Designing a minibinder against an SIS domain-containing protein

Our target is an SIS domain-containing protein: MDGKTQTQLFDEFDSANAAVMEHLKKTQKSAIISAGNAIYKAIKAGHRFFVTGTGHSHMMAEEFYTRAGGLACVTPIMPTEFLLHEHPLKSTAVERVAAYAPVIFEVYGIAPGDVLLIASNSGRNGLIVEMALEAKKMGVTVLAITSTVGQASRHPSGKKLCDIADITIDNCSVEGDATCEIYENGPYMGATSTITGAYIVQQLSIAVAAAFMADGVKPPVFLSSNVDAGDAWNRDLFRNYYHV

We start from this minibinder: MSIEEQIDIVLKLMRKVAKAMRRNSDDDDDDGETLYRLYMLLKRLFLMLALAQYRQRNSDDDDDDDDDDD

Predicted starting complex, target first:
Amino acid sequence: MDGKTQTQLFDEFDSANAAVMEHLKKTQKSAIISAGNAIYKAIKAGHRFFVTGTGHSHMMAEEFYTRAGGLACVTPIMPTEFLLHEHPLKSTAVERVAAYAPVIFEVYGIAPGDVLLIASNSGRNGLIVEMALEAKKMGVTVLAITSTVGQASRHPSGKKLCDIADITIDNCSVEGDATCEIYENGPYMGATSTITGAYIVQQLSIAVAAAFMADGVKPPVFLSSNVDAGDAWNRDLFRNYYHV
Amino acid sequence: MSIEEQIDIVLKLMRKVAKAMRRNSDDDDDDGETLYRLYMLLKRLFLMLALAQYRQRNSDDDDDDDDDDD
């Protein structure tokens, strides 16, 4: 096998990651702003903002939720079988079970006028596609963080998440979500979808806060619990948004 | 009954119980217990499904295409 050095591979990943991030910055600002305005309008009207994801994309829901500088008006949908941590084969199997979608909606209480953000890099598996389709039918605004390239849908409708969502934010990942060829005709490494996904989450959270400010309303933003003022500041946010 | 058929039945029951809980949320501990037990059964059925698919997939060599995040 032709060997690249560790430094050569690092340089390849750095270049690929920089190119993907630059492309995202040039192309996705309008979609992020539109999504932020949609979230704010729903919150202002007394509706909820739900976030979910499967596989590694579940980390986008975690990145929204209860972090320093994050929004308090976020309701996560993260049952443990969506996560890779419990068992990766189980997570893979669950992604194919479209019939789970209406159970999730009933348990979590998603209602007309709410906003549902779904993070899924491929956007092709039956569960998240069914969630998107059912949300649209019930009058829930669907936002997606997904790749717009890749293989065809696994859902009977033939649609992927990006075909269904009211607003799609492209994470700009390449097909297969791996950028660096490790050896000739071998596997690629260097996923970017989580890196750009976390960037999108932060920029979207900022866009929501800016929409609050443009309407003259103080945005519900957490301070770090690791600074002295943080606990007192966050107490009202937890009381107001988590009913504690 | 197949694993898939058992999952479909459990999902239908969970939907019914969850709906009933929203209508009678004040004091029905039995519905909450039932939903929890159905969910624990569902978690086991999902694992059984994954293992069955893995055995079949060893003849197909197609496992990595199912993970939408990697």

Every structure and every effect on binding here is a model's prediction, presumably a sensible guess, but never a measurement.

1. We begin by changing arginine 15 to tyrosine in the binder's first helix and aspartate 65 to glycine in its tail. The pair is predicted to stabilize the complex, so this design becomes the parent, the best so far, on which we build. Arg15 lies against the target's Pro102 and Glu106; tyrosine keeps both and adds Val103, as a broad ring on a partly nonpolar helix might. Asp65 only grazes the target's Gln151, and glycine has no lasting contact. Tyrosine seems the likelier contributor, but the substitutions come together.

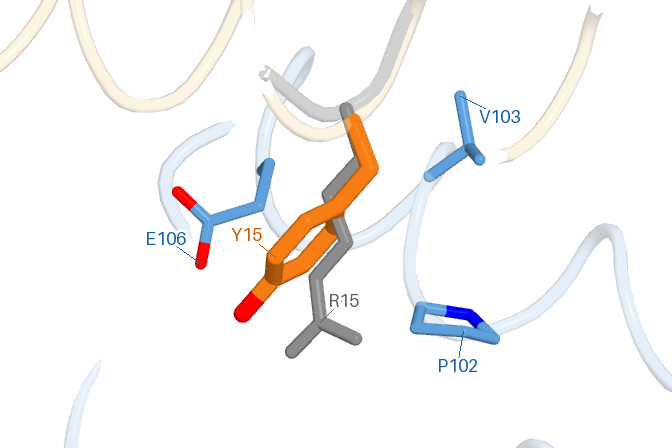
Arginine 15 to tyrosine, with the old side chain in gray, the new one in orange and the target's Pro102, Val103 and Glu106 in blue. The close-ups each come from a single predicted structure, whose polar contacts are dashed; a bond that most other predictions lack is treated as absent in the text.

2. Next comes phenylalanine 46 to threonine, in the second helix. It underperforms badly in silico, and we keep the parent. Phe46 rests among the target's Val94, Val97 and Tyr100 and also reaches Glu81 and Lys90. With threonine, the binder cannot be placed reliably. Presumably a small polar side chain leaves too much of this hydrophobic patch uncovered.

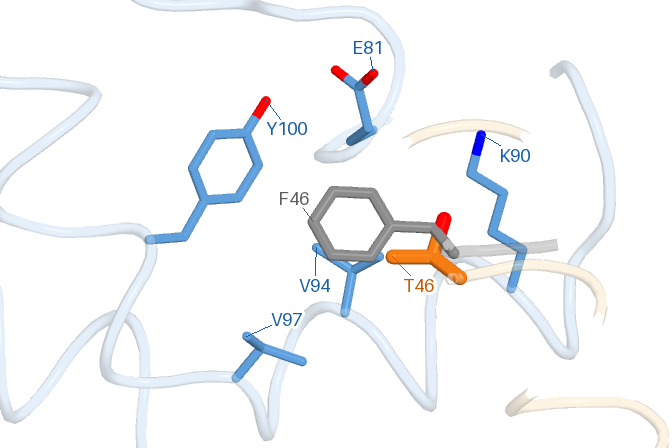
Phenylalanine 46 to threonine, with the target's Glu81, Lys90, Val94, Val97 and Tyr100.

3. At the tip of the tail, aspartate 70 to asparagine leaves predicted stability about where it is. Neither side chain holds on to the target in this pose, so removing the charge has little to disturb. The parent stays.

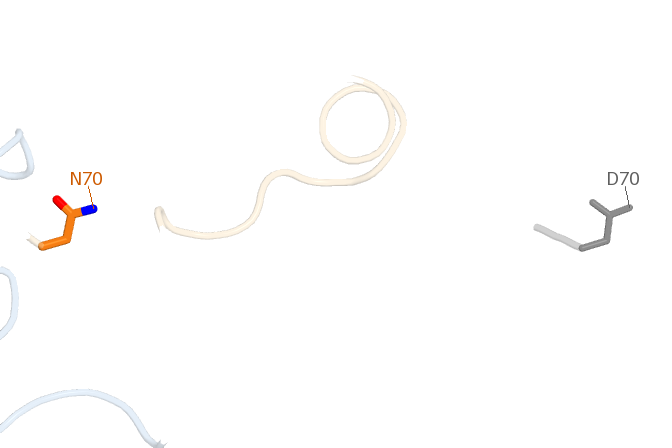
Aspartate 70 to asparagine, with the old binder overlaid on the new pose and no target residue near enough to draw.

4. Back in the first helix, tyrosine 15 to histidine is predicted to destabilize the complex. Histidine still meets the target's Val103 and Glu106 but gives up Pro102. Its smaller, more polar ring probably covers this surface less well, and we retain tyrosine.

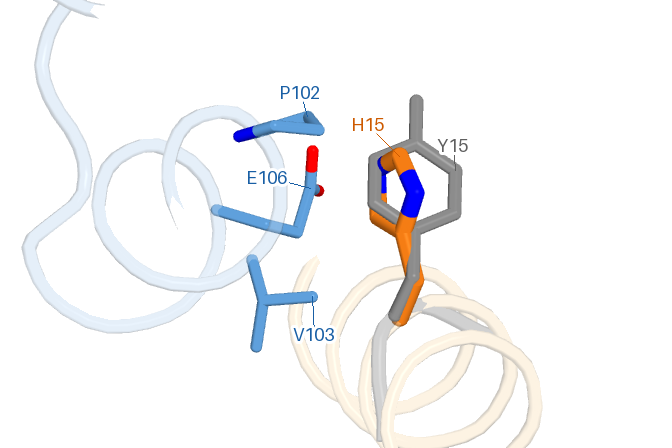
Tyrosine 15 to histidine, beside the target's Pro102, Val103 and Glu106.

5. Now take tyrosine 15 to valine. This also underperforms in silico and is set aside. Valine keeps the target's Pro102 and Val103 but falls short of Glu106. Meanwhile, the binder's Asp69 gains hydrogen bonds to the target's Thr54 and Ser120, while approaching the like charge of Glu95. Notice that among arginine, histidine, valine and tyrosine, only tyrosine spans Pro102, Val103 and Glu106 together, which may be its advantage.

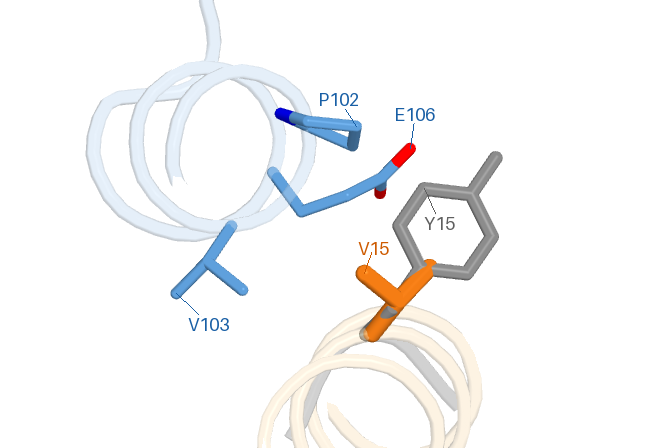
Tyrosine 15 to valine, beside the target's Pro102, Val103 and Glu106.

6. This step combines tyrosine 39 to arginine with lysine 43 to tyrosine, both in the second helix. The prediction is a strongly destabilized complex, so neither is kept. In the parent, Tyr39 touches and hydrogen-bonds to the target's Glu81. Lys43 forms salt bridges with the target's Glu81 and Glu86, a hydrogen bond to Thr80 and a backbone hydrogen bond with Lys90, despite that residue's positive charge. The variant has no dependable pose. Taking lysine away from these acids is a plausible cause, though we cannot separate the substitutions.

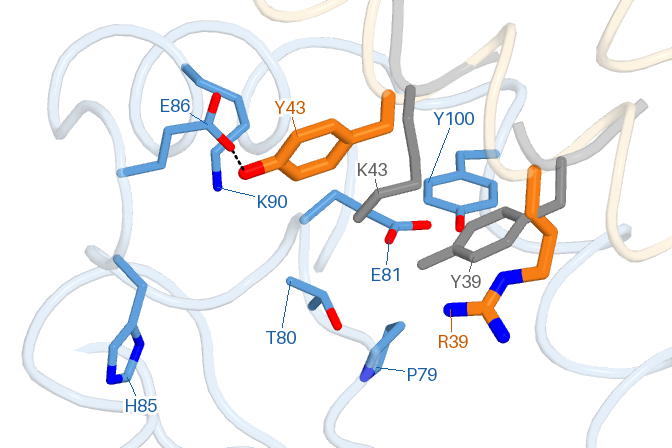
Lysine 43 to tyrosine and tyrosine 39 to arginine, with target residues including Thr80, Glu81, Glu86 and Lys90.

7. Here we change alanine 18 to serine in the first helix and phenylalanine 46 to isoleucine in the second. In silico the design underperforms by a wide margin, and the parent stands. Ala18 sits against the target's Glu106, and Phe46 covers the patch around Val94, Val97 and Tyr100; where their replacements sit is uncertain. Step 2 suggests that losing the ring could be enough, even though isoleucine is hydrophobic, but serine may share the blame.

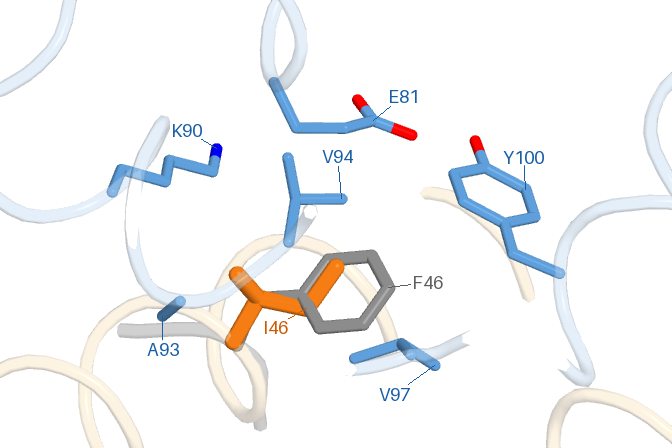
Phenylalanine 46 to isoleucine, with target residues including Val94, Val97 and Tyr100.

8. Arginine 22 to tyrosine, late in the first helix, is predicted to destabilize the complex severely. Arg22 lies along the target's Glu106 and forms a salt bridge with it. Neutral tyrosine cannot supply that charge pairing, which may be why no convincing arrangement of the two chains emerges. Arginine stays.

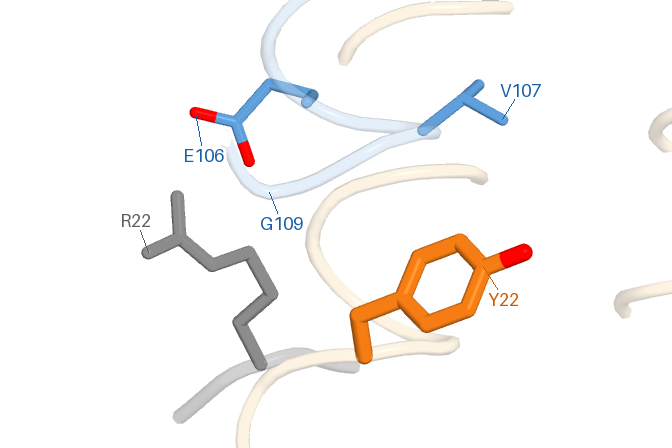
Arginine 22 to tyrosine, near the target's Glu106, Val107 and Gly109.

9. One turn earlier, we try alanine 18 to tyrosine. It greatly underperforms the parent in silico and is dropped. Alanine's methyl group fits against the target's Glu106, whereas the tyrosine variant gives no pose we can trust. My reading is that the helices lie too close here for a bulky ring.

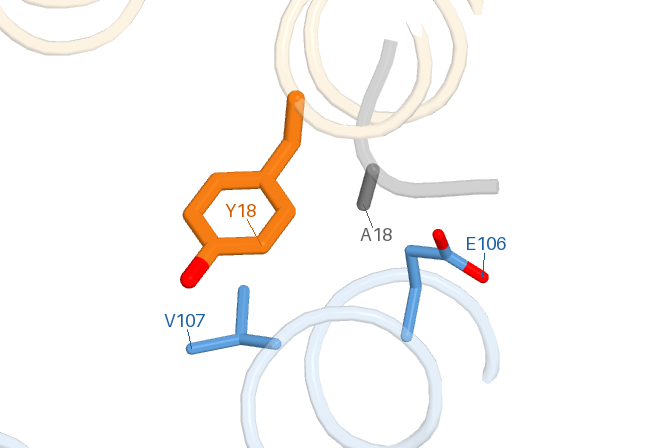
Alanine 18 to tyrosine, facing the target's Glu106 and Val107.

10. We now pair leucine 42 to isoleucine, in the second helix, with aspartate 69 to asparagine, in the tail. Together they are predicted to stabilize the complex, giving us a new parent. Leu42 touches the target's Tyr100, while isoleucine has no regular partner; position 69 has none before or after. The binder also shifts. Its Met14 gains the target's Tyr100, its Leu11 loses Val103, and its Tyr39 leaves Glu81, hydrogen bond included, for Val103 and Val107. That rearranged hydrophobic packing may explain the gain, but we cannot credit either substitution alone.

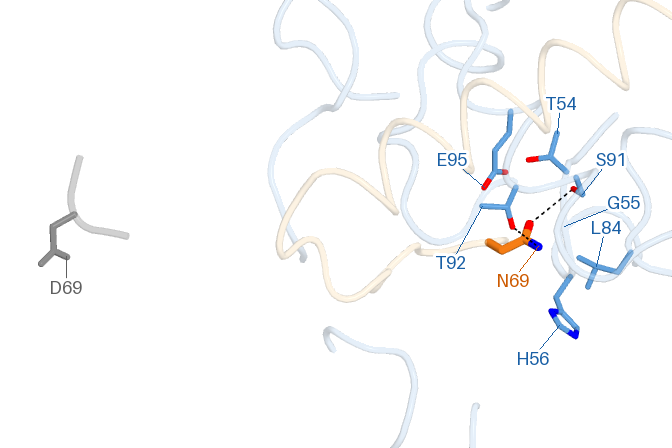
Aspartate 69 to asparagine, with the old binder overlaid on the new pose and target residues including Thr54, His56, Thr92 and Glu95.

11. With aspartate 62 to glutamate, in the tail, the design performs much like the parent in silico and is not adopted. Neither acid engages the target consistently. Further along, the binder's Asp66 gains a backbone hydrogen bond with the target's Arg154, and its Asp68 hydrogen-bonds to Ser122 and touches Arg124. These extra tail contacts bring no evident benefit.

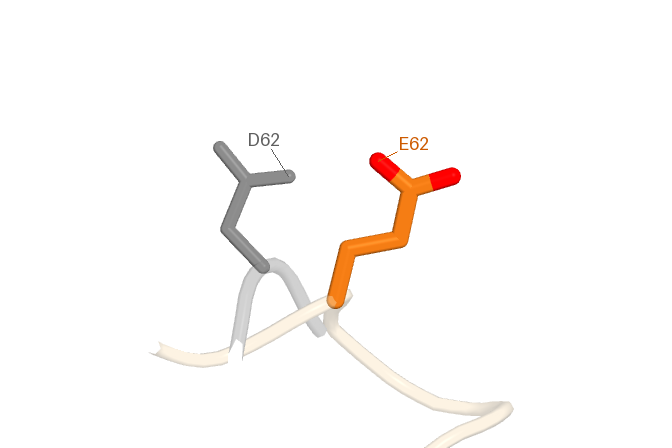
Aspartate 62 to glutamate, with no target residue close enough to show.

12. In the loop between the binder's helices, we change aspartate 27 to serine. The variant outperforms the parent in silico and replaces it. The substitution removes a negative charge from a very acidic stretch, but neither residue makes lasting contact with the target, so the contacts do not explain this result.

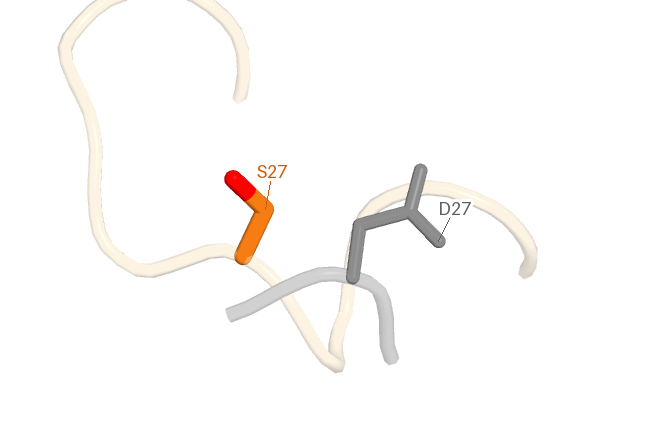
Aspartate 27 to serine, with the old binder superimposed on the new pose and no target residue within drawing range.

13. Leucine 47 to valine, in the second helix, is predicted to stabilize the complex, and we carry it forward. Leucine touches the target's Glu81, whereas valine meets Lys90, and the binder's Ala50 now reaches the target's Val94. The shorter side chain may let this part of the helix settle more snugly.

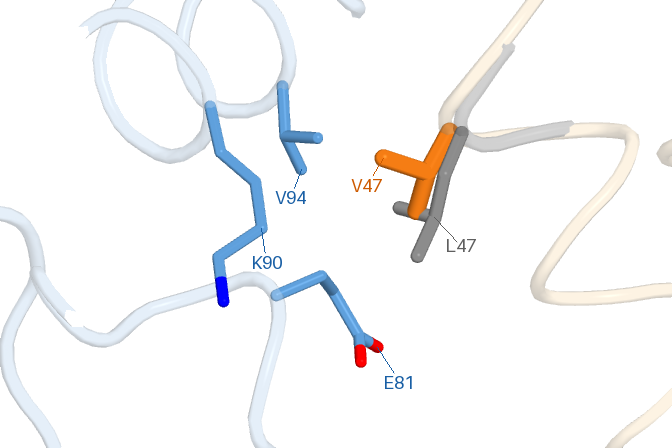
Leucine 47 to valine, with the target's Glu81, Lys90 and Val94.

14. On the same helix, we combine phenylalanine 46 to methionine with alanine 50 to methionine. The result underperforms in silico, leaving the parent in place. Met46 keeps the target's Tyr100 but loses Val94 and Val97. Position 50 moves from the target's Ala93 and Val94 to Val94, Val97 and Tyr100. So the patch is still covered, but flexible chains may fill it less well than a rigid ring beside a small alanine. Either substitution could be responsible.

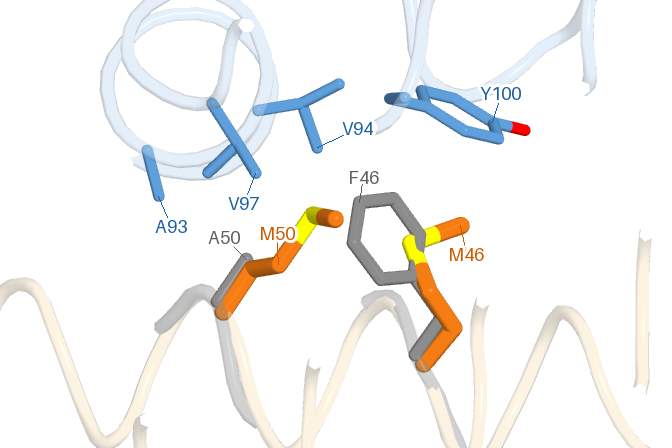
Alanine 50 to methionine and phenylalanine 46 to methionine, with the target's Ala93, Val94, Val97 and Tyr100.

15. Alanine 18 to tyrosine comes up again, now in the current parent. It is predicted to destabilize the complex greatly, and alanine stays. This time we have a pose to inspect. Tyrosine keeps alanine's contacts with the target's Glu106 and Val107, and even hydrogen-bonds to the backbone of Val107. But the binder's Tyr15, Arg22 and Tyr39 lose their packing against the target's Pro102, Glu106 and Val103, respectively. The ring appears to act as a wedge, consistent with step 9.

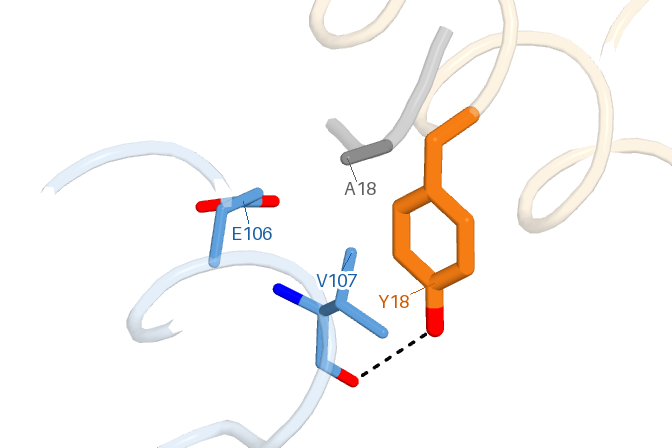
Alanine 18 to tyrosine, alongside the target's Glu106 and Val107.

16. Next we change arginine 57 to alanine in the second helix and aspartate 70 to asparagine in the tail. Predicted stability hardly moves, and we keep the parent. Position 57 has no persistent partner either way. Asp70, unlike in step 3, now lies against the target's Asn121 and Ser122 and hydrogen-bonds to both, and asparagine loses all of this. Those bonds seem to be worth little, unless the alanine offsets their loss.

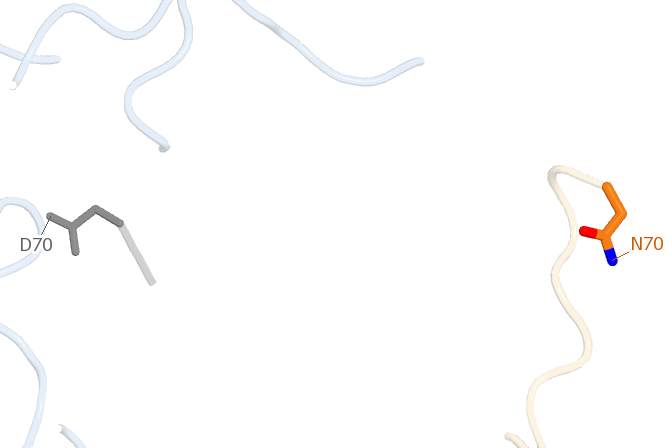
Aspartate 70 to asparagine, with the old binder laid over the new pose and no target residue near enough to appear.

17. Aspartate 67 to threonine, also in the tail, comes out roughly level with the parent in silico and is not taken up. Asp67 rests against the target's Arg96 in a salt bridge, while threonine only brushes Thr92 and Arg96. A charge pair on a presumably mobile, water-exposed tail may add little.

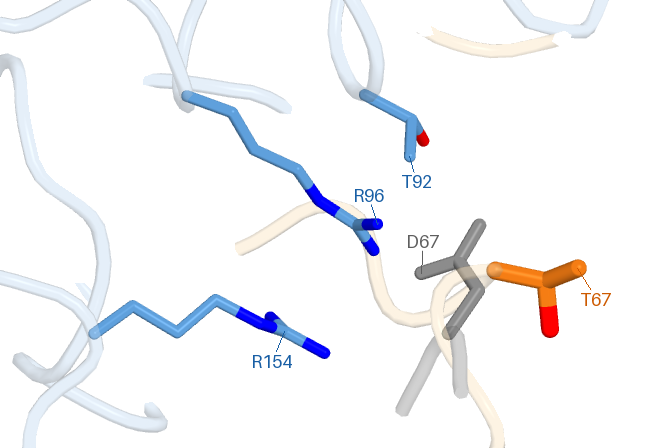
Aspartate 67 to threonine, near the target's Thr92, Arg96 and Arg154.

The best design overall is therefore the one from step 13, which far outperforms the start in silico and has a confidently predicted interface. It carries arginine 15 to tyrosine, aspartate 27 to serine, leucine 42 to isoleucine, leucine 47 to valine, aspartate 65 to glycine and aspartate 69 to asparagine.

Here is its sequence: MSIEEQIDIVLKLMYKVAKAMRRNSDSDDDDGETLYRLYMLIKRLFVMLALAQYRQRNSDDDDDGDDDND

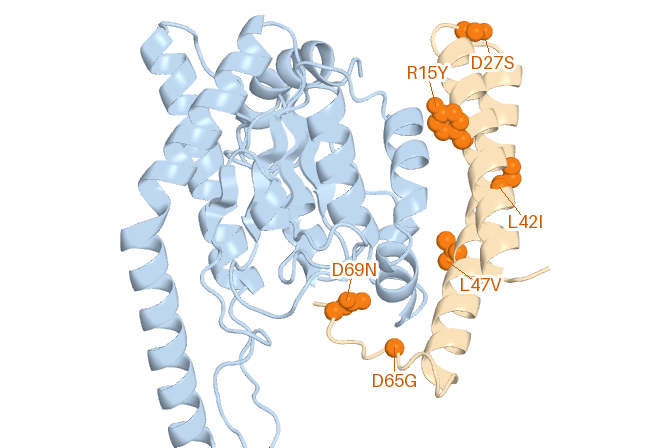
The whole final complex, with the target in pale blue, the binder in pale orange and the side chains that differ from the start as orange spheres.

So what does this target want? The predictions favor two helices covering its largely nonpolar surface from Leu89 to Val107, with positive charges facing the nearby acids. On the binder's first helix, that means a broad tyrosine ring at position 15 across the target's Pro102, Val103 and Glu106, a small alanine at 18, and an arginine at 22 to pair with Glu106. The binder's Leu11, Met14 and Lys19 add contacts, though no step tests them.

On the second helix, the predictions favor phenylalanine at 46 against the target's Val94, Val97 and Tyr100, and a compact valine at 47. They also support keeping Ala50 small, Tyr39 on the target's Val103 and Val107, and Lys43 paired with its Glu81, although that evidence comes only from double substitutions. The binder's untested Leu51 and Tyr54 extend the interface over the target's Leu89 and Ala93.

What the predictions disfavor is bulk at binder position 18, a smaller side chain at 15, and losing the ring at 46 or the charge at 22. And avoid relying on the acidic tail, whose hydrogen bonds and salt bridges can come and go with little change in predicted binding.